# Antibody Fv design against a Succinatimonas anti-sigma factor antagonist

Target, an anti-sigma factor antagonist from Succinatimonas (possibly one domain of it): MKITPENFEKYTILTVEGRVDATTAETFYTQTAEFLEKDNKPLLLDFSNLEYISSAGLRSVLKIAKNCQTKHLFFACFALQKPVADVFKFSGFNTIIKIFADKDSAIASLTC

Starting Fv: VH: EVQLQQSGPELVKPGASVKVSCKASGYSGAFFYTYWVKQNHGESLEWIAYIDNFIDKIFYNQKFQGKATVTLDKSSSTAFMHLNSLTSEDSAVYYCARYDDAFQFWGQGTLVTVSA VL: QAVVTQESALTTSPGETVTLTCRSSTGAVGGGRFFNWVQEKPDHLFSGLIGVPNVRAPGVPARFSGSLTGDKAVLTITGAQTEDEAIYFCALGYVGQTVFGGGTKLTVL

The predicted pose of the binder on its target:
Amino acid sequence: MKITPENFEKYTILTVEGRVDATTAETFYTQTAEFLEKDNKPLLLDFSNLEYISSAGLRSVLKIAKNCQTKHLFFACFALQKPVADVFKFSGFNTIIKIFADKDSAIASLTC
Amino acid sequence: EVQLQQSGPELVKPGASVKVSCKASGYSGAFFYTYWVKQNHGESLEWIAYIDNFIDKIFYNQKFQGKATVTLDKSSSTAFMHLNSLTSEDSAVYYCARYDDAFQFWGQGTLVTVSA
Amino acid sequence: QAVVTQESALTTSPGETVTLTCRSSTGAVGGGRFFNWVQEKPDHLFSGLIGVPNVRAPGVPARFSGSLTGDKAVLTITGAQTEDEAIYFCALGYVGQTVFGGGTKLTVL
Repeated sequence: MKITPENFEKYTILTVEGRVDATTAETFYTQTAEFLEKDNKPLLLDFSNLEYISSAGLRSVLKIAKNCQTKHLFFACFALQKPVADVFKFSGFNTIIKIFADKDSAIASLTC
Repeated sequence: EVQLQQSGPELVKPGASVKVSCKASGYSGAFFYTYWVKQNHGESLEWIAYIDNFIDKIFYNQKFQGKATVTLDKSSSTAFMHLNSLTSEDSAVYYCARYDDAFQFWGQGTLVTVSA
Repeated sequence: QAVVTQESALTTSPGETVTLTCRSSTGAVGGGRFFNWVQEKPDHLFSGLIGVPNVRAPGVPARFSGSLTGDKAVLTITGAQTEDEAIYFCALGYVGQTVFGGGTKLTVL
């Protein structure tokens, strides 16, 4: 599991690659939380290279979303692969987290 | 090790109510789903309700709408199911289960017997 | 409302590969719909085998595996053992719905 940051003036994009499962979910949360604390900007997660997410991974994403909400910062995920999108739908997670089809759609939503 | 301890057997008359408890111990994380399941005569399984702790919603099987009410006390890790207006058809073993990617943990079952 | 159908009984021998099937009356699976597999051993011993998206629960032996083809979920036991004699339930789940099959009694002789 690898996280690659892109820090822009008005937001941060984190590209998440590989698997967010029981063995990697805490690392995913800790690294993402560190970027959020350091930059204190709207946060977008690029899931285009995320192949798998477990319930532990979903809990980590929820914790990140709640941190953003407490800070009044925009948070969204985008470009989910079908297997991951199906897990989000099964859990109902897509009803409480903003999810966009692509990067451009997610960035466009920041201005609304 | 995670254990789910359910309350003891209930013997009640028709028209009564029962409240079944299910306490989780040995678990340090949150569960996404808490299920209640009815087993008729030791054979078929039928879901009654589940609590989705991820989105904070409760879902009921339409068949049990109005019959069952479920709650979760997160501070004590104890789930509850209340069954009202009992009839002989409600006599069964009732299980709680905690779901986290799978039905990982099951209670020992609570026998409910409704007899005149 | 969906109906989930399983074989009522199967017989196998130690060391053999056996497959248990599970079908939904509502057709192909996807879009947040998953099958779970649960084992009931004698004296009300329930345990989860396979969960979402198709993952063995912690502590489940590697001989158990799940697969999905269209509207059919398959539980495969590769090299069945005598302790695998049990009743196996599948459950079709998605948000707000969970439907158990009737269960398959597996005998290992």

The site comprises helical residues S55, L58, R59, L62, K82, P83, D86, V87, K89, F90, S91, F93, T95 and I96, with E51, Y52, S54 and G92 in loops. Target residues have no prefix, while H: and L: mark the binder's heavy and light chains, each numbered sequentially rather than by an antibody scheme. Structures and outcomes alike are a model's predictions, likely but untested by experiment.

Initially, CDR-H1 and CDR-H3 meet S55 and R59, CDR-H2 covers a hydrophobic patch including L58, L62, F93 and I96, and the light chain lies against Y52, D86, V87 and F90. Each trial is built on and compared with the working design, the best so far.

Trial 1. With H:F54L + H:D101Q, predicted affinity decreases sharply. In the working design, H:F54 of CDR-H2 rests against L58, L62 and F93, and H:D101 of CDR-H3 hydrogen-bonds to the side chain and backbone of S55. Leucine offers less hydrophobic surface, and glutamine is longer than aspartate and neutral. The variant cannot be placed reliably, and either edit could be responsible.

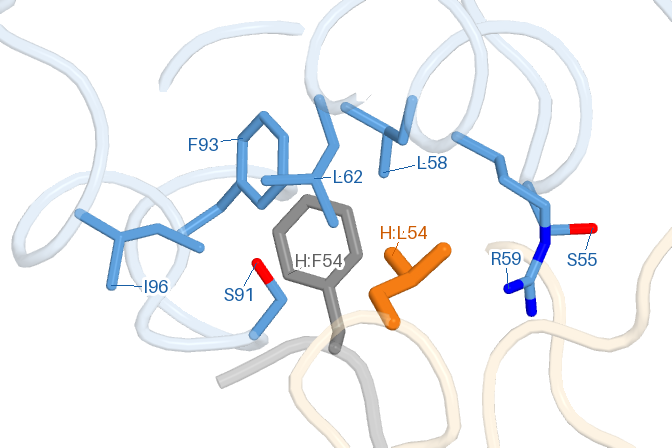
H:F54L near target L58, L62 and F93, with the old side chain gray, the new one orange and target residues blue. Each close-up shows one of several predicted models, with close polar atoms joined by dashes; some don't hold up in repeat predictions, and the text doesn't count them.

Trial 2. H:D101G + L:G31L + L:G93R is computed to be strongly unfavorable. Glycine removes the carboxylate that engages S55. The light-chain edits add bulk where contact was faint: L:G31 in CDR-L1 near K82, D86 and K89, and L:G93 in CDR-L3 near F90. No dependable complex emerges, and the three effects cannot be separated.

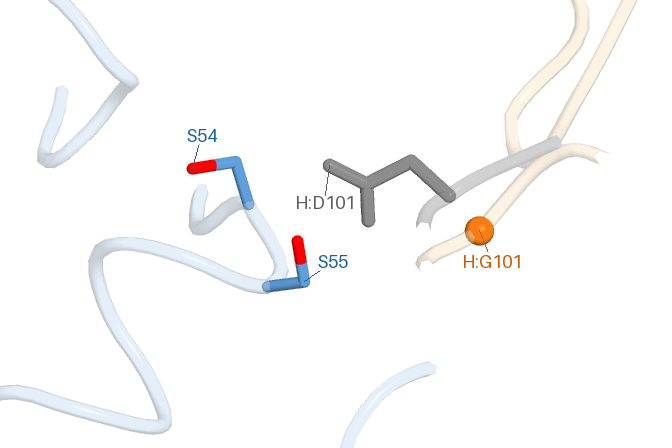
H:D101G, laid onto the earlier pose, beside target S54 and S55.

Trial 3. H:Y27R is expected to reduce affinity greatly. This CDR-H1 tyrosine only grazes R59, and the variant's binding mode is uncertain. A positive charge near R59 may be repelled, or the tyrosine may support the loop's shape; so faint a contact does not itself explain the loss.

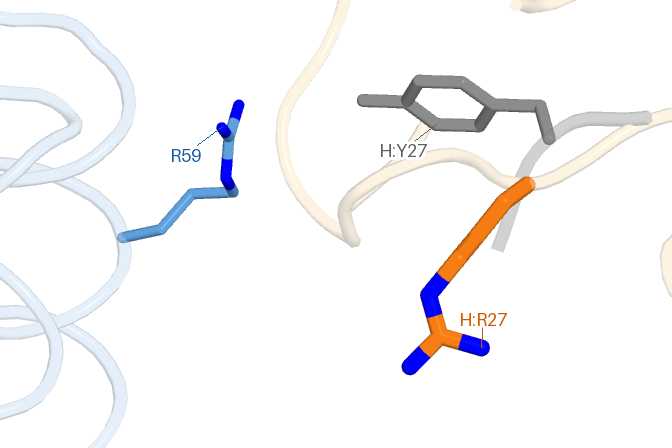
H:Y27R, laid onto the earlier pose, with target R59.

Trial 4. Predicted affinity falls steeply with L:G32Q. The CDR-L1 glycine lies at the edge of D86, K89 and F90, and with glutamine the model finds no trustworthy arrangement. There may be no room for a side chain, or the loop may need a backbone conformation that glycine adopts most easily.

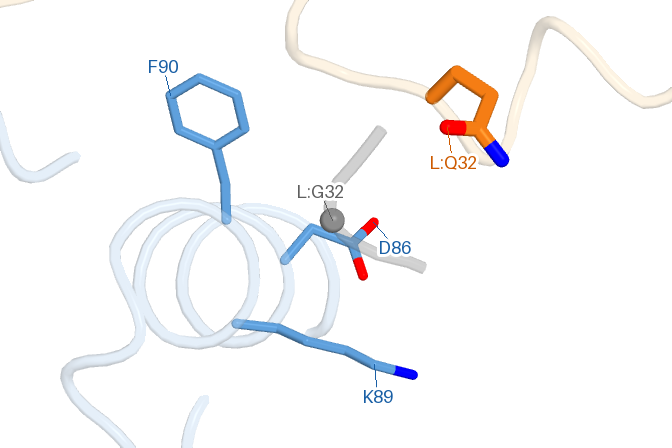
L:G32Q, overlaid on the earlier pose, near target D86, K89 and F90.

Trial 5. The pair L:G32W + L:V95D is computed to be highly unfavorable. Tryptophan puts still more bulk at L:32, while aspartate replaces a CDR-L3 valine that brushes K89, F90 and G92. Placement is again unreliable. This is consistent with a need for glycine at L:32, though the new charge may contribute.

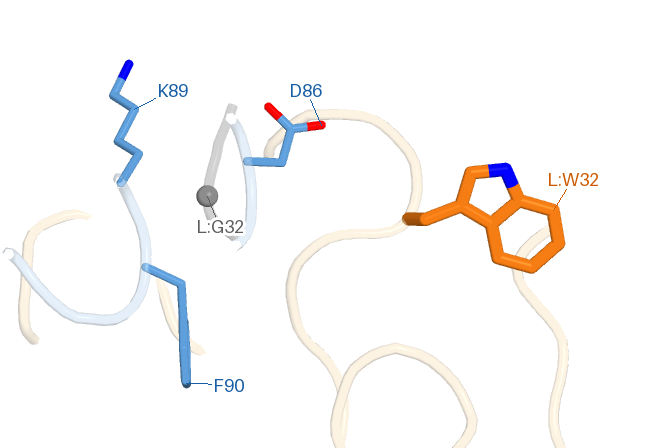
L:G32W, overlaid on the earlier pose, near target D86, K89 and F90.

Trial 6. H:F54Y + L:F34T + L:P53V is expected to reduce affinity. Tyrosine brings a hydroxyl to the hydrophobic patch under H:F54. Threonine removes the CDR-L1 ring lying against D86, V87 and F90, and valine replaces the CDR-L2 proline touching Y52 and V87. Without a dependable pose, the cost cannot be assigned to any one edit.

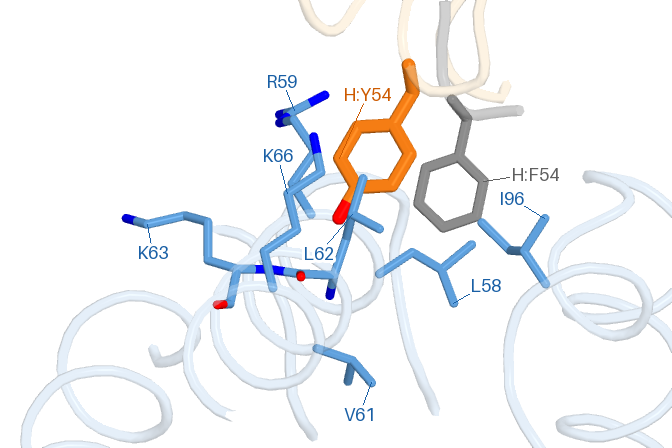
H:F54Y, set on the earlier pose, among target L58, R59, L62 and I96.

Trial 7. For H:A30Y + L:F34W + L:Y94M, predicted affinity decreases greatly. H:A30 in CDR-H1 hydrogen-bonds to R59 through its backbone, L:F34 already sits against D86, V87 and F90, and L:Y94 in CDR-L3 skims F90. Larger residues at the first two positions could crowd the interface, but the variant's pose is too uncertain to tell.

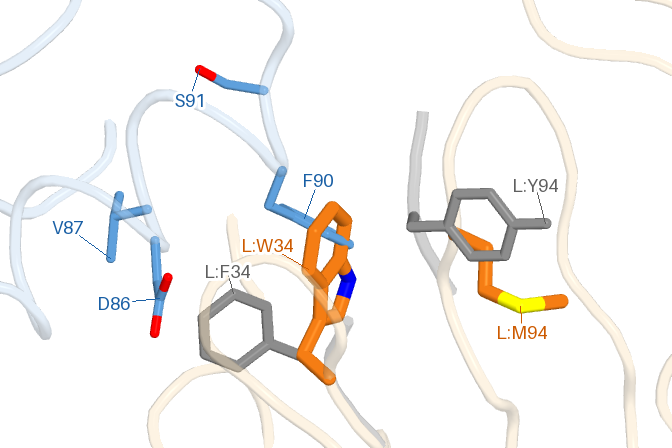
L:F34W and L:Y94M, set on the earlier pose, with target D86, V87, F90 and S91.

Trial 8. H:D52N + L:G93L is expected to enhance affinity. In CDR-H2, an aspartate that scarcely reached S91 becomes an asparagine hydrogen-bonded to its backbone, plausibly because the amide can donate to a carbonyl where a carboxylate cannot. Leucine turns the faint contact of L:G93 into nonpolar packing against F90. Either or both may supply the gain, and both enter the working design.

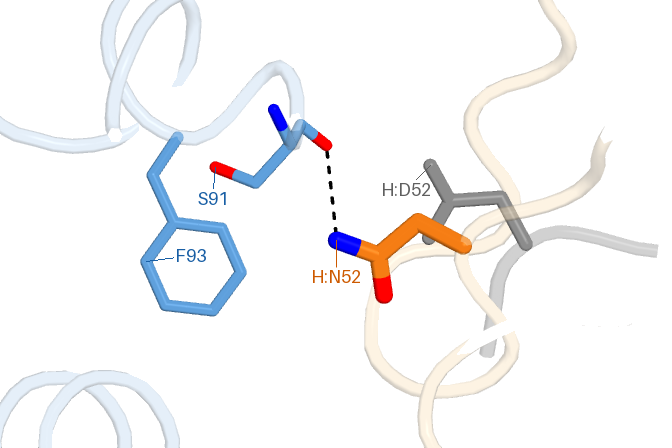
H:D52N beside target S91 and F93.

Trial 9. H:F54K is computed to be unfavorable. In the current pose H:F54 leans against R59, and lysine does the same, while L:V95 picks up contact with K89. A flexible cation is probably a poorer neighbor for arginine than an aromatic ring, even though the contact survives.

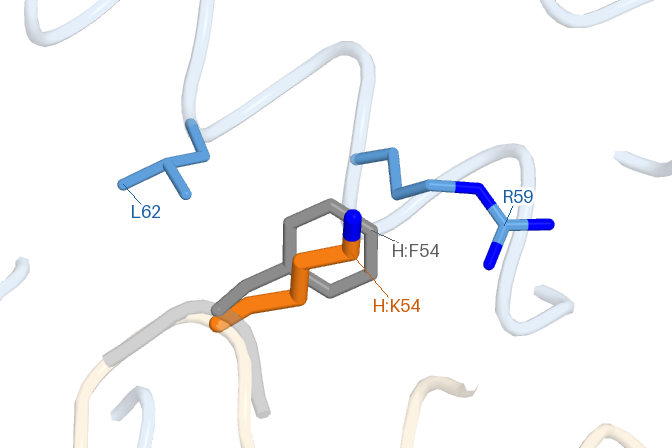
H:F54K with target R59 and L62.

Trial 10. Predicted affinity increases with L:G31D. Where glycine hardly reached K82 and D86, aspartate lies against K89 and forms a salt bridge with it. The backbones of L:D31 and L:G32 now hydrogen-bond to D86, and H:D101 gains contact with S54. These additions apparently outweigh having the new carboxylate close to the like-charged D86. The edit is carried forward.

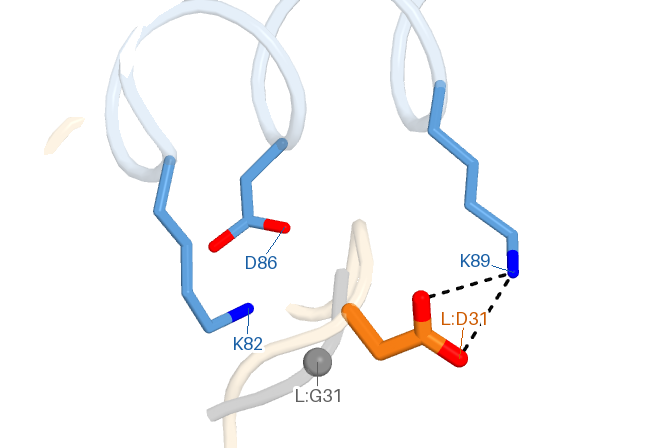
L:G31D, with the old binder laid onto the new pose, near target K82, D86 and K89.

Trial 11. H:G29L + H:F32E + H:I58T is expected to reduce affinity. Neither H:29 nor H:58 contacts the target steadily, before or after. In CDR-H1, H:32 trades packing against L58 and S91 for a salt bridge with R59. H:F54 gains contact with L58 and H:D100 a hydrogen bond to S55, but H:Y33 loses its bond to the F90 backbone. That loss, or altered loop shape, may be the cost; no edit is isolated.

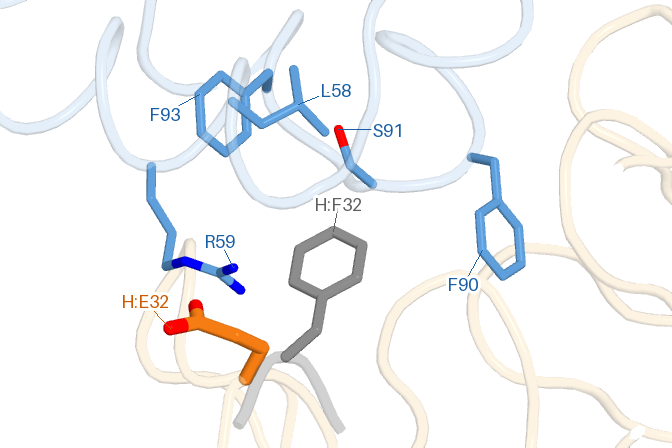
H:F32E among target L58, R59, F90 and S91.

Trial 12. The combination H:Y33R + L:P53M + L:Y94T is computed to be favorable. Each new residue keeps its predecessor's role: H:R33 lies against F90 and hydrogen-bonds to its backbone, L:M53 covers Y52 and V87, and L:T94 remains marginal to F90. Elsewhere, H:F32 gains contact with F90, H:F54 with L58, and the H:D100 backbone bonds to S55, while L:G32 loses its bond to D86. The benefit may lie in this resettling, with no single edit identifiable as its source. All three join the working design.

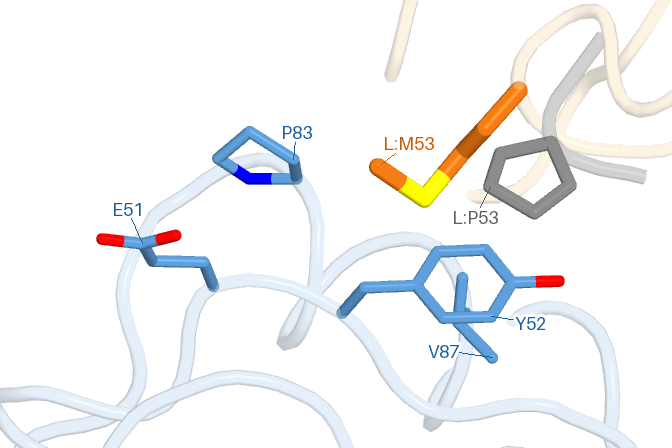
L:P53M with target E51, Y52, P83 and V87.

Trial 13. H:F54A brings a large decrease in predicted affinity. The ring spans S55, L58, R59 and F93, whereas alanine reaches only F93. The Fv shifts, H:F32 leaves F90 and S91, and the H:D100 backbone loses its bond to S55. The phenylalanine seems both to cover the patch and to seat its neighbors, which would fit the smaller loss with the longer lysine.

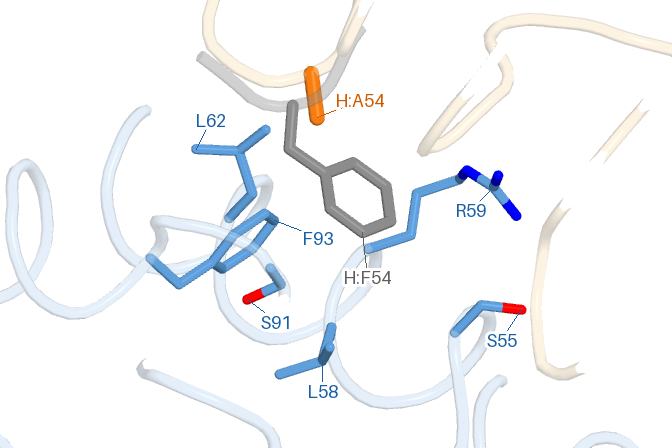
H:F54A amid target S55, L58, R59 and F93.

Trial 14. H:D101A + L:V52A + L:T94S is expected to reduce affinity substantially. Alanine at H:101 gives up the hydrogen bonds to S55 and the contact with S54, and alanine at L:52 in CDR-L2 no longer reaches F90. L:S94 stays as peripheral as threonine. H:D100 exchanges its packing and backbone bond at S55 for another hydrogen bond there, and L:G32 regains D86. The two truncations are the likeliest causes.

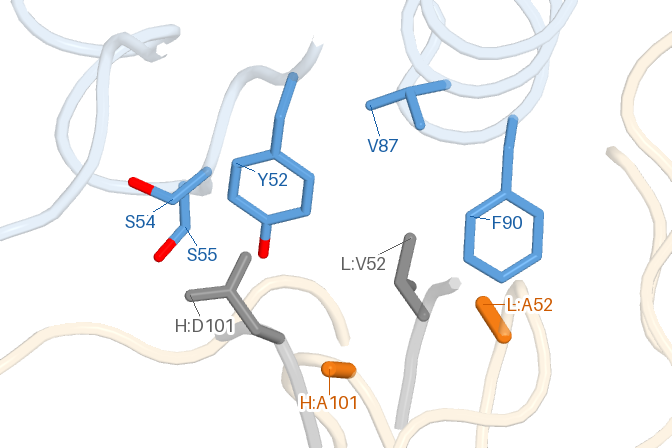
H:D101A and L:V52A with target Y52, S54, S55, V87 and F90.

Trial 15. H:D101L is computed to be strongly unfavorable. Leucine resembles aspartate in branching but cannot accept hydrogen bonds from S55, and the model no longer settles on a pose. As a lone edit, it suggests that filling this space cannot replace the polar interaction.

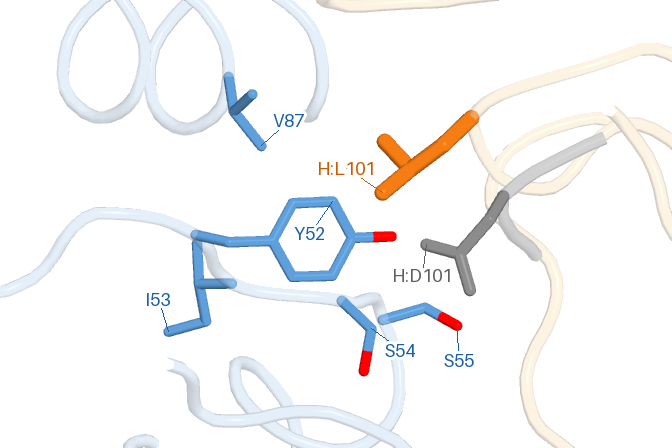
H:D101L, laid onto the earlier pose, near target Y52, S54 and S55.

Trial 16. With H:D101N, predicted affinity drops sharply. Asparagine is close to aspartate in size, yet it loses the bonds to S55 and only brushes Y52, S54 and S55. H:D100 rearranges as in trial 14. The position appears to need the carboxylate itself, with its charge and two acceptor oxygens, in keeping with every other replacement tried here.

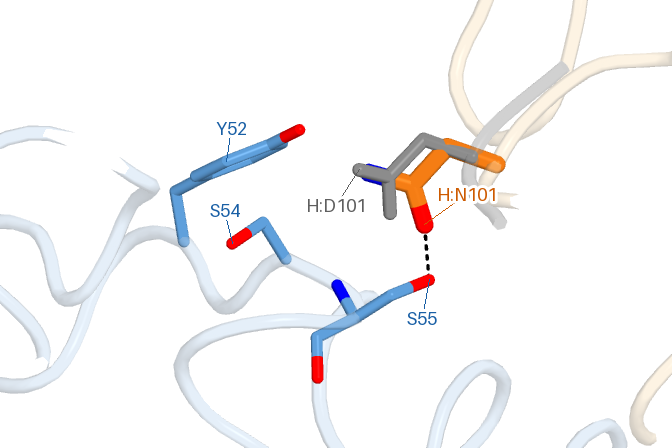
H:D101N beside target Y52, S54 and S55.

Trial 17. H:F32E is expected to enhance affinity. Glutamate gives up the ring's contacts with F90 and S91 and hydrogen-bonds to S55. H:D101 gains a backbone bond to S55 as H:D100 loses one. The polar network around this serine probably benefits. In trial 11 the same edit paired with R59 instead, so the earlier loss may reflect its companion edits or the different background, which lacked H:R33. The glutamate is kept.

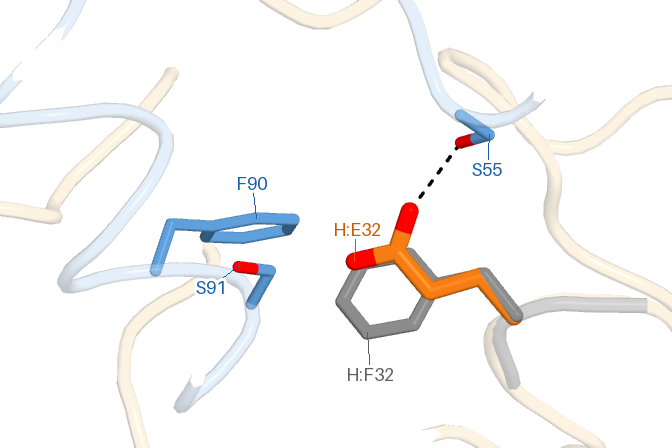
H:F32E with target S55, F90 and S91.

Trial 18. L:V95W is computed to be very unfavorable. Valine rests against F90, whereas tryptophan lies over S91 and G92. Meanwhile H:I55 loses contact with G92, H:F54 with S55, and L:D31 its packing against K89. The large ring probably wedges into the interface and disturbs both chains.

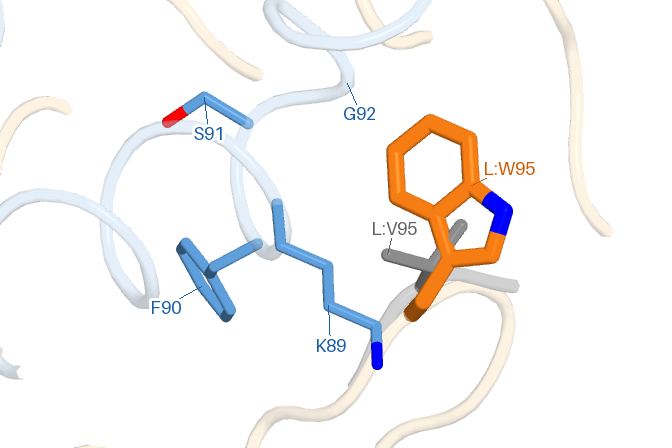
L:V95W near target K89, F90, S91 and G92.

The best design is that of trial 17, carrying H:F32E + H:Y33R + H:D52N + L:G31D + L:P53M + L:G93L + L:Y94T. Its predicted affinity is far above that of the start, and its interface is modelled with confidence.

Final Fv: VH: EVQLQQSGPELVKPGASVKVSCKASGYSGAFERTYWVKQNHGESLEWIAYINNFIDKIFYNQKFQGKATVTLDKSSSTAFMHLNSLTSEDSAVYYCARYDDAFQFWGQGTLVTVSA VL: QAVVTQESALTTSPGETVTLTCRSSTGAVGDGRFFNWVQEKPDHLFSGLIGVMNVRAPGVPARFSGSLTGDKAVLTITGAQTEDEAIYFCALLTVGQTVFGGGTKLTVL

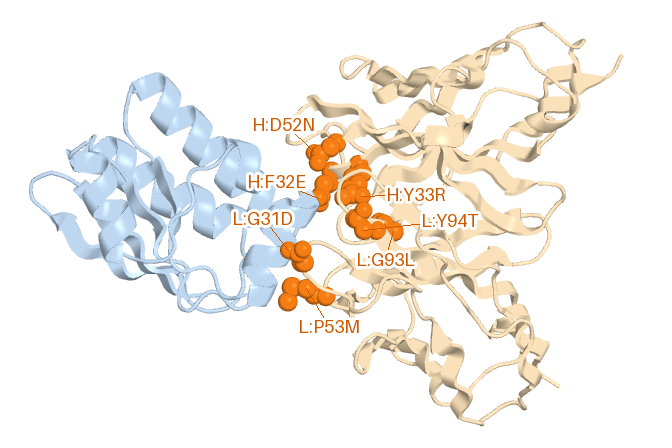
The whole final complex, with the target pale blue, the binder pale orange and side chains that differ from the start as orange spheres.

Against this target, the predictions favor carboxylates around S55 and R59. Aspartate at H:101 is the best-supported requirement, joined by H:E32 at S55 and H:D100 in a salt bridge with R59. The neighboring patch of L58, F93 and I96 suits hydrophobic cover, with phenylalanine at H:54 and isoleucine at H:55.

F90 is the other center of the interface, enclosed by H:R33, H:Y99, L:F34, L:V52, L:L93 and L:V95, with L:M53 extending the nonpolar surface over Y52, P83 and V87. The backbones of F90 and S91 suit hydrogen-bond donors such as H:R33 and H:N52, although these, like L:L93 and L:M53, were tested only in combination. At the rim, K89 favors aspartate at L:31.

The predictions argue against replacing H:D101, even with asparagine, against shrinking H:F54 or making it positive, and against arginine at H:27. They also favor keeping glycine at L:32 and a compact nonpolar residue at L:95, where light initial contact with the target does not signal room for a large side chain.